A binder for this site has to cover a largely hydrophobic set of helices while accommodating the polar and charged side chains scattered among them. The target is a plasmid stabilization protein from Pseudomonadota, possibly a single domain of it, and the binder is a 90-residue minibinder. Nothing here was measured in a laboratory; every structure and effect is computed.

Target sequence: MEKKFTLKRDAVIYSNEVFERLRALKTNIAAVVEDTTDYREQLRAAQDDAAKEQAKRMISVQRLAKSAWQNLDQVYGSLFGKGK

Starting binder sequence: SEKKKKLIEALKSQFEKAIKAAKKSKDGLPNLKAINKQAKAFIKQAEEVEGDEEGRHLVLHVAVVILELLTGKIDPEEARKQFDAIIAAQ

The two are predicted to dock like this:
Amino acid sequence: MEKKFTLKRDAVIYSNEVFERLRALKTNIAAVVEDTTDYREQLRAAQDDAAKEQAKRMISVQRLAKSAWQNLDQVYGSLFGKGK
Amino acid sequence: SEKKKKLIEALKSQFEKAIKAAKKSKDGLPNLKAINKQAKAFIKQAEEVEGDEEGRHLVLHVAVVILELLTGKIDPEEARKQFDAIIAAQ
């Protein structure tokens, strides 16, 4: 009787697990968007030039995070998407 | 097949780039630039494996490992272990 050594059968079984891992990654990135929003508000209150420059940097970080979220969503749709 | 060999070579190259990018990140934040670069490559590879269910699963499983590495969810040693197992199963 064959032992379950072969890994190809396992690829089908873990498709749902891989989906949930990708969803968790999207959530992690969404948290970066929230955290940068909160940090920008704190920096706005600080009233100095260094805080203003850091707030501008956080705009760039947030833009990259939103892009990453969208790209991860597209990775899932492109690889699991069956259209309908 | 030759197409599958090219895909595996591309994924190996992407994995090594991800390892280097992950080792540069020390502040706990995801390496957003590396994540975006890798995601765009995976989207393109998804087109290349259209209609190939095994290829789709290969790309997806590797993508999850690389992205977990780049977000800091797994460390480089664990990522390499998982990546090597994925490739060995092919």

The binder engages mainly through helices 2 and 3. Each mutant is built on, and compared with, the best design so far, and substituted residues always belong to the binder.

Ala89 to Thr is predicted to leave stability about the same. In helix 4, alanine only grazes the target's Lys8, and threonine finds no lasting partner. The substitution is not kept.

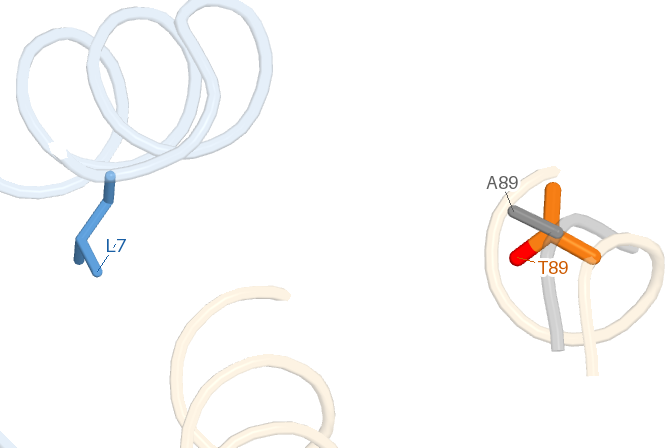
Ala89 to Thr near target Leu7, with the old side chain gray, the new one orange and target residues blue. Here and below, any dashes link polar atoms that lie close in one sampled model; the description keeps to bonds found in a majority of the models.

Lys40 to Arg makes no appreciable predicted difference and is set aside. Both long, positive side chains merely brush the target's Asn71 from helix 2.

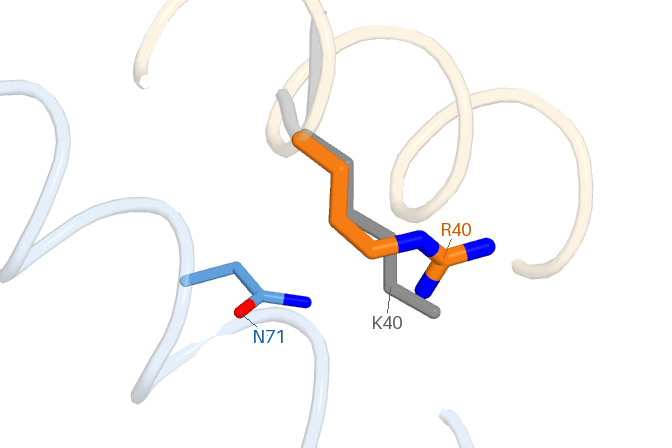
Lys40 to Arg beside target Asn71.

Together, Ile43 to Phe, Leu60 to Phe and His61 to Phe are predicted to destabilize the complex greatly. Originally, Ile43 rests on the target's Asn71, Gln74 and Val75, Leu60 on its Val18, Leu79 and Phe80, and His61 hydrogen-bonds to its Tyr14. The mutant cannot be placed reliably. The rings may crowd the interface, but none can be blamed individually.

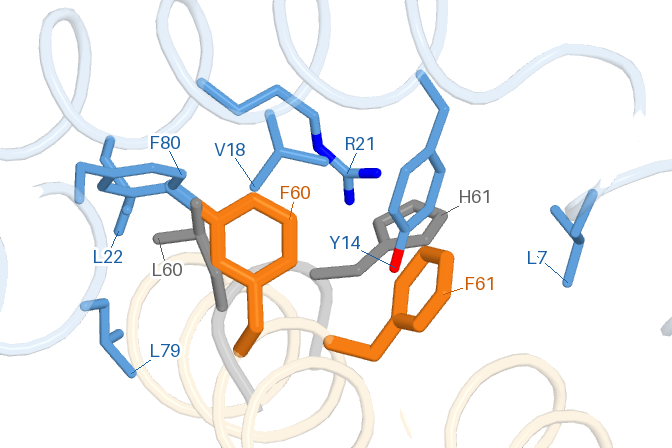
Leu60 to Phe and His61 to Phe among target residues including Tyr14, Val18, Leu79 and Phe80.

Combining Leu32 to Pro, Ala46 to Met and Val64 to Ile is also predicted to destabilize the complex greatly. The original residues meet the target at Leu64 and Ala65, at Ser78 and Leu79, and at Val18 and Arg21, respectively. No dependable arrangement emerges for the mutant. Proline could disturb helix 2, and the larger side chains may not fit.

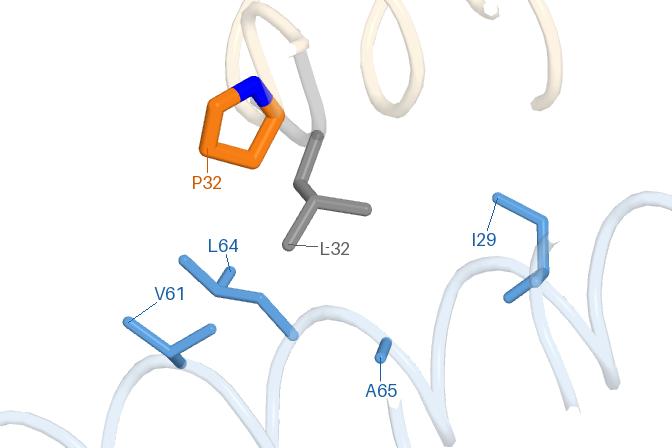
Leu32 to Pro near target Ile29, Val61, Leu64 and Ala65, with the mutant superimposed on the earlier design's pose.

With Ile43 to Met, predicted stability is essentially unchanged. Flexible, nonpolar methionine covers the same target residues, Asn71, Gln74 and Val75. Elsewhere, binder Leu67 reaches target Leu25, while binder Asn36 loses its hydrogen bond to target Ser67. Isoleucine stays.

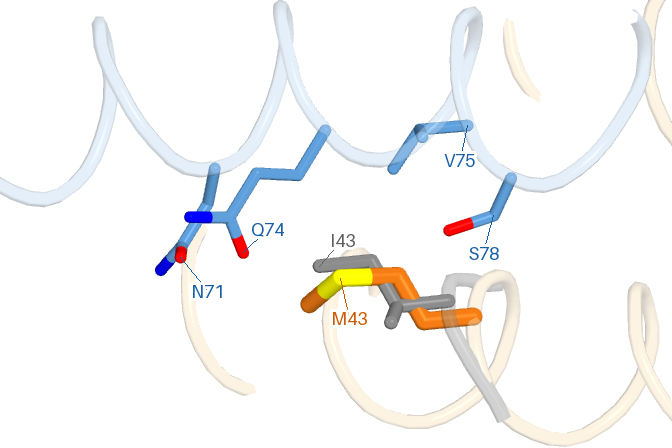
Ile43 to Met against target Asn71, Gln74, Val75 and Ser78.

Asn36 to Ser, Glu54 to Tyr and His61 to Val are jointly predicted to be neutral and are not adopted. Serine gives up asparagine's hydrogen bonds to the target's Ser67, Asn71 and the backbone of Leu64 and Ala68. Tyr54 gains contact with target Phe5, and Val61 trades the hydrogen bond to target Tyr14 for contact with target Val18. New packing may offset the lost polar interactions.

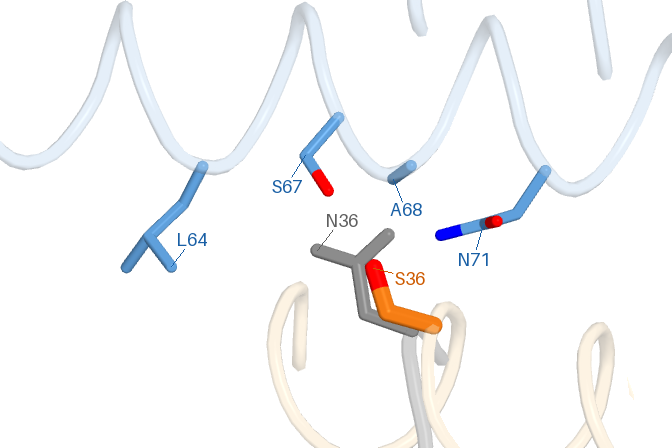
Asn36 to Ser beside target Leu64, Ser67, Ala68 and Asn71.

Ile43 to Val is predicted to destabilize the complex, and the mutant's placement is uncertain. Since isoleucine and methionine both serve, valine may be too short to cover the target's Asn71, Gln74 and Val75.

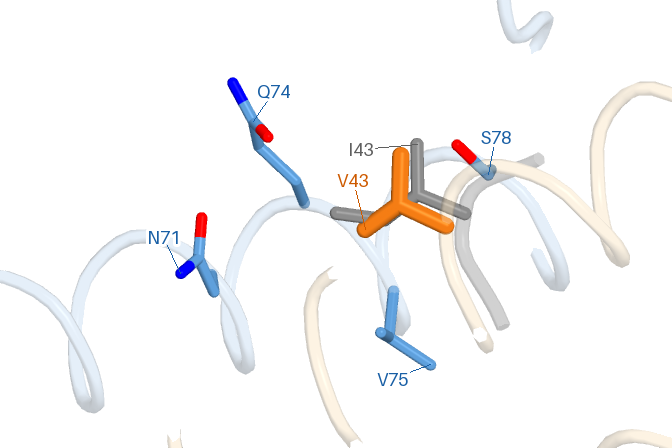
Ile43 to Val near target Asn71, Gln74, Val75 and Ser78.

Destabilization is also predicted for Asn36 to Asp, which yields no trustworthy binding geometry. Aspartate keeps asparagine's shape but cannot donate hydrogen bonds, and its charge would probably sit poorly near the backbone carbonyls of target Leu64 and Ala68.

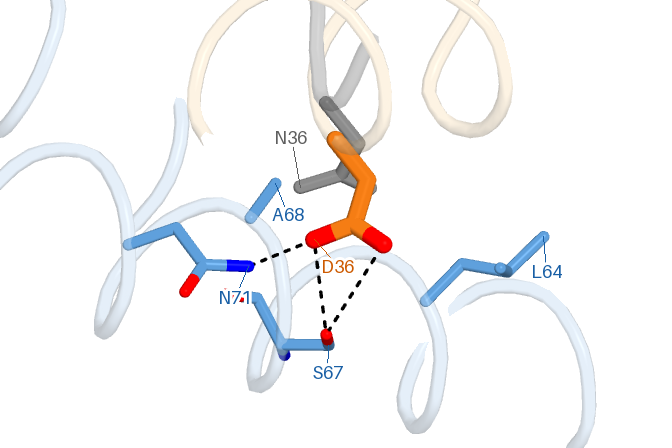
Asn36 to Asp near target Leu64, Ser67, Ala68 and Asn71.

Asn36 to His is likewise predicted to destabilize the complex, leaving the binder's position unresolved. Histidine can donate hydrogen bonds, but its ring may be too bulky so close to the target helix. Given that serine is tolerated alongside other substitutions, this position seems to suit small, neutral side chains.

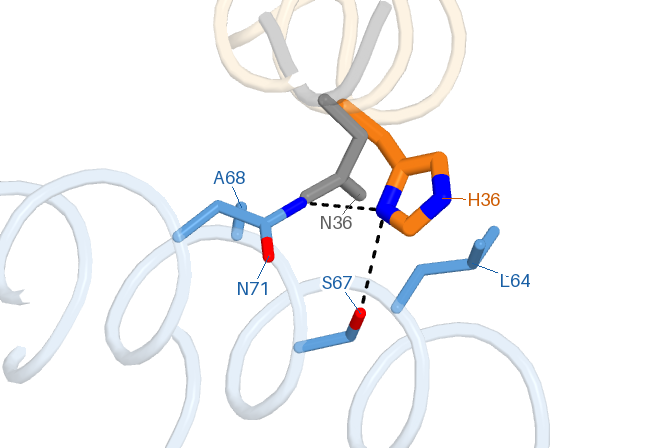
Asn36 to His near target Leu64, Ser67, Ala68 and Asn71.

The mutant with Glu54 to Trp, Leu60 to Phe and Glu68 to Asn is predicted to destabilize the complex. It replaces a peripheral glutamate, enlarges the leucine facing the target's Val18, Leu79 and Phe80, and removes a salt bridge to target Arg21. With no reliable model of the new contacts, these contributions cannot be separated.

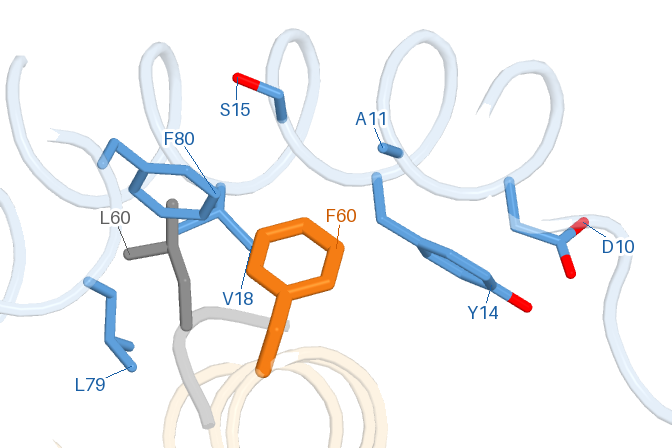
Leu60 to Phe among target residues including Tyr14, Val18, Leu79 and Phe80.

Arg56 to Glu has little predicted effect and is not retained. Both side chains only skim the target's Leu79 from helix 3, which may be why reversing the charge hardly matters.

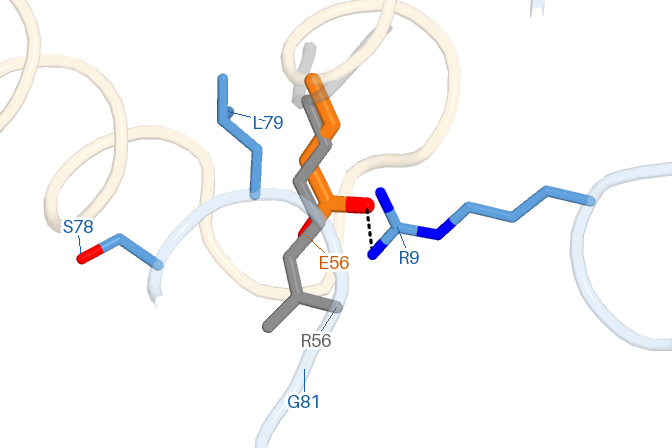
Arg56 to Glu near target Arg9, Ser78, Leu79 and Gly81.

Arg56 to Lys is predicted to stabilize the complex greatly, and this mutant becomes the best design so far. Where arginine scarcely engages, lysine hydrogen-bonds to the backbone of target Leu79 and lies against Leu79 and Phe80. Binder Leu67 also gains contact with target Leu25. As the charge is unchanged, the benefit probably reflects the fit of lysine's slimmer tip and flexible chain.

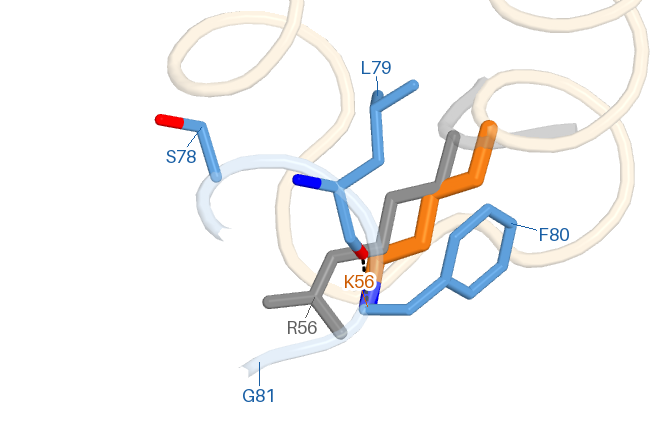
Arg56 to Lys beside target Ser78, Leu79, Phe80 and Gly81.

Glu68 to Gln is predicted to destabilize the complex greatly. Glutamine still touches the target's Leu25 and hydrogen-bonds to its Arg21, but the salt bridge is gone. Binder Lys56 also loses its backbone hydrogen bond, and both it and binder His57 leave target Phe80. The charge pair may help seat the whole of helix 3.

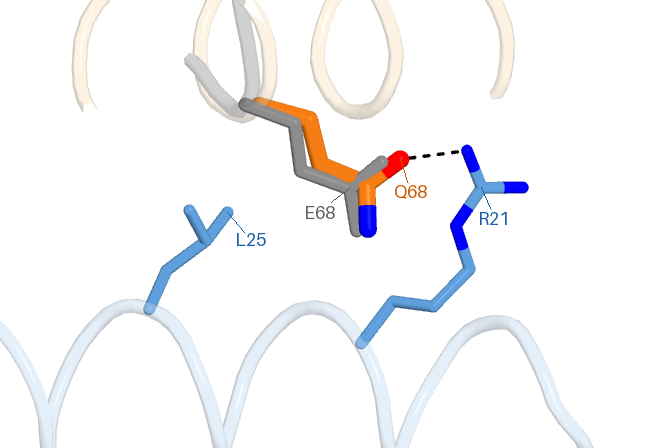
Glu68 to Gln facing target Arg21 and Leu25.

Leu32 to Phe, Ile35 to Met and His57 to Lys are together predicted to stabilize the complex, and all are carried forward. Phe32 keeps leucine's contacts with the target's Val61, Leu64 and Ala65 and extends to its Ile29 and Val32. Met35 also settles against target Ile29. Lys57 exchanges a hydrogen bond to target Ser15 and contact with Phe80 for contact with Tyr14. Broader hydrophobic coverage is a plausible cause, although no substitution is isolated.

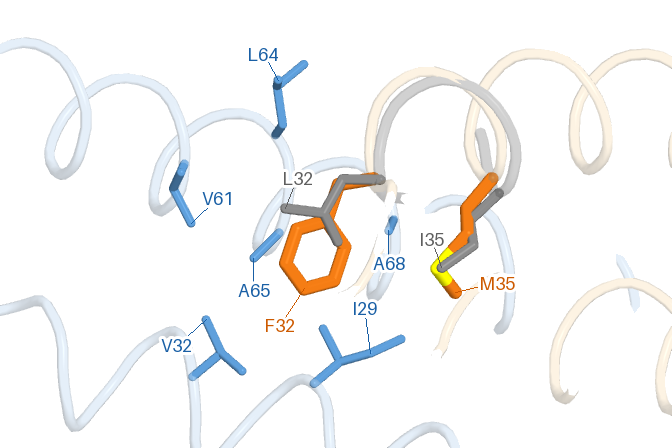
Leu32 to Phe and Ile35 to Met among target Ile29, Val32, Val61, Leu64, Ala65 and Ala68.

Leu67 to Phe is predicted to stabilize the complex further and joins the best design so far. The ring meets the same target residues, Leu25 and Leu72, and may fill the space between them more completely. Binder Phe32 now also touches target Ala68, while binder Met35 shifts from target Ile29 to Leu72.

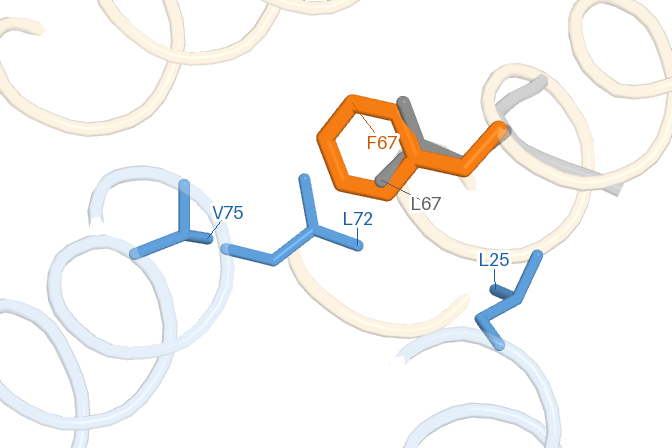
Leu67 to Phe against target Leu25, Leu72 and Val75.

A large destabilization is predicted for Leu29 to Met, Val64 to Ile and Phe67 to Leu in combination. Met29, in a loop, gains contact with the target's Val32 and Val61. However, Ile64 loses target Leu22, and both Leu67 and binder Met35 lose target Leu72. Undoing the favorable phenylalanine probably explains part of the loss; the other substitutions' shares are unknown.

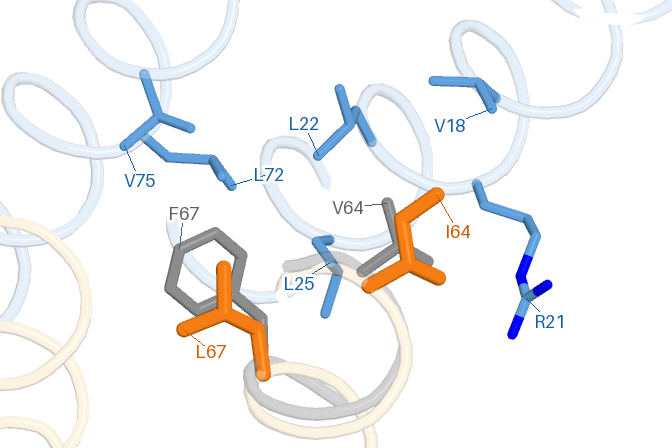
Val64 to Ile and Phe67 to Leu near target Val18, Arg21, Leu22, Leu25, Leu72 and Val75.

Phe32 to Gln is predicted to destabilize the complex greatly. Glutamine touches only the target's Leu64 and Ser67, abandoning Ile29, Val32, Val61, Ala65 and Ala68. Nearby, binder Asn36 loses its hydrogen bond to the backbone of target Leu64. A polar amide appears ill suited to a patch that accepts leucine or phenylalanine.

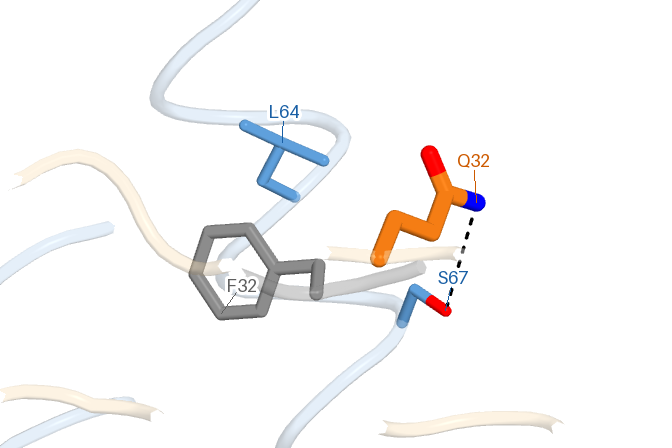
Phe32 to Gln near target Leu64 and Ser67, with the previous binder superimposed on the new pose.

For Glu68 to Asn, the prediction is again a large destabilization. Shorter and uncharged, asparagine forms no salt bridge and hardly reaches the target's Arg21 and Leu25. Because glutamine also fares badly despite matching glutamate's length, the negative charge is probably what matters.

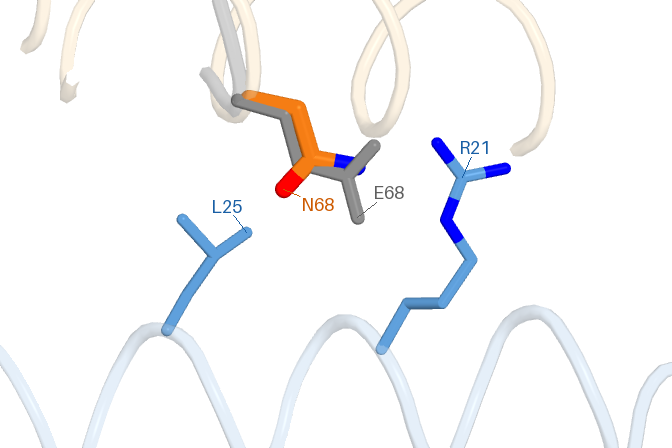
Glu68 to Asn facing target Arg21 and Leu25.

The best design overall carries Leu32 to Phe, Ile35 to Met, Arg56 to Lys, His57 to Lys and Leu67 to Phe. Its complex is modelled with confidence and is predicted to be far more stable than the starting one.

Final binder sequence: SEKKKKLIEALKSQFEKAIKAAKKSKDGLPNFKAMNKQAKAFIKQAEEVEGDEEGKKLVLHVAVVIFELLTGKIDPEEARKQFDAIIAAQ

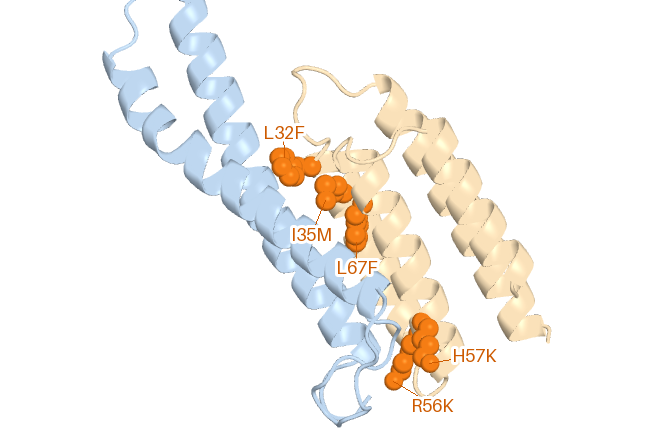
The whole final complex, with the target pale blue, the binder pale orange and side chains that differ from the start as orange spheres.

The predictions favor broad hydrophobic coverage held in place by well-positioned polar groups. On binder helix 2, they favor a large nonpolar residue such as Phe32 over the target's Ile29, Val32, Val61 and Leu64, a small neutral hydrogen-bond donor such as Asn36 against the target backbone, and isoleucine or methionine at 43 over target Val75. On helix 3, they favor Lys56 at the target's Leu79 and Phe80, Phe67 against its Leu25 and Leu72, and negatively charged Glu68 opposite its Arg21. Binder Ala46, Leu60 and Val64 complete the nonpolar face and are enlarged only in unfavorable combinations, so extra bulk there calls for caution. The predictions disfavor glutamine or proline-containing combinations at 32, aspartate or histidine at 36, valine at 43 and neutral amides at 68, while conservative substitutions at peripheral positions 40 and 89 offer little.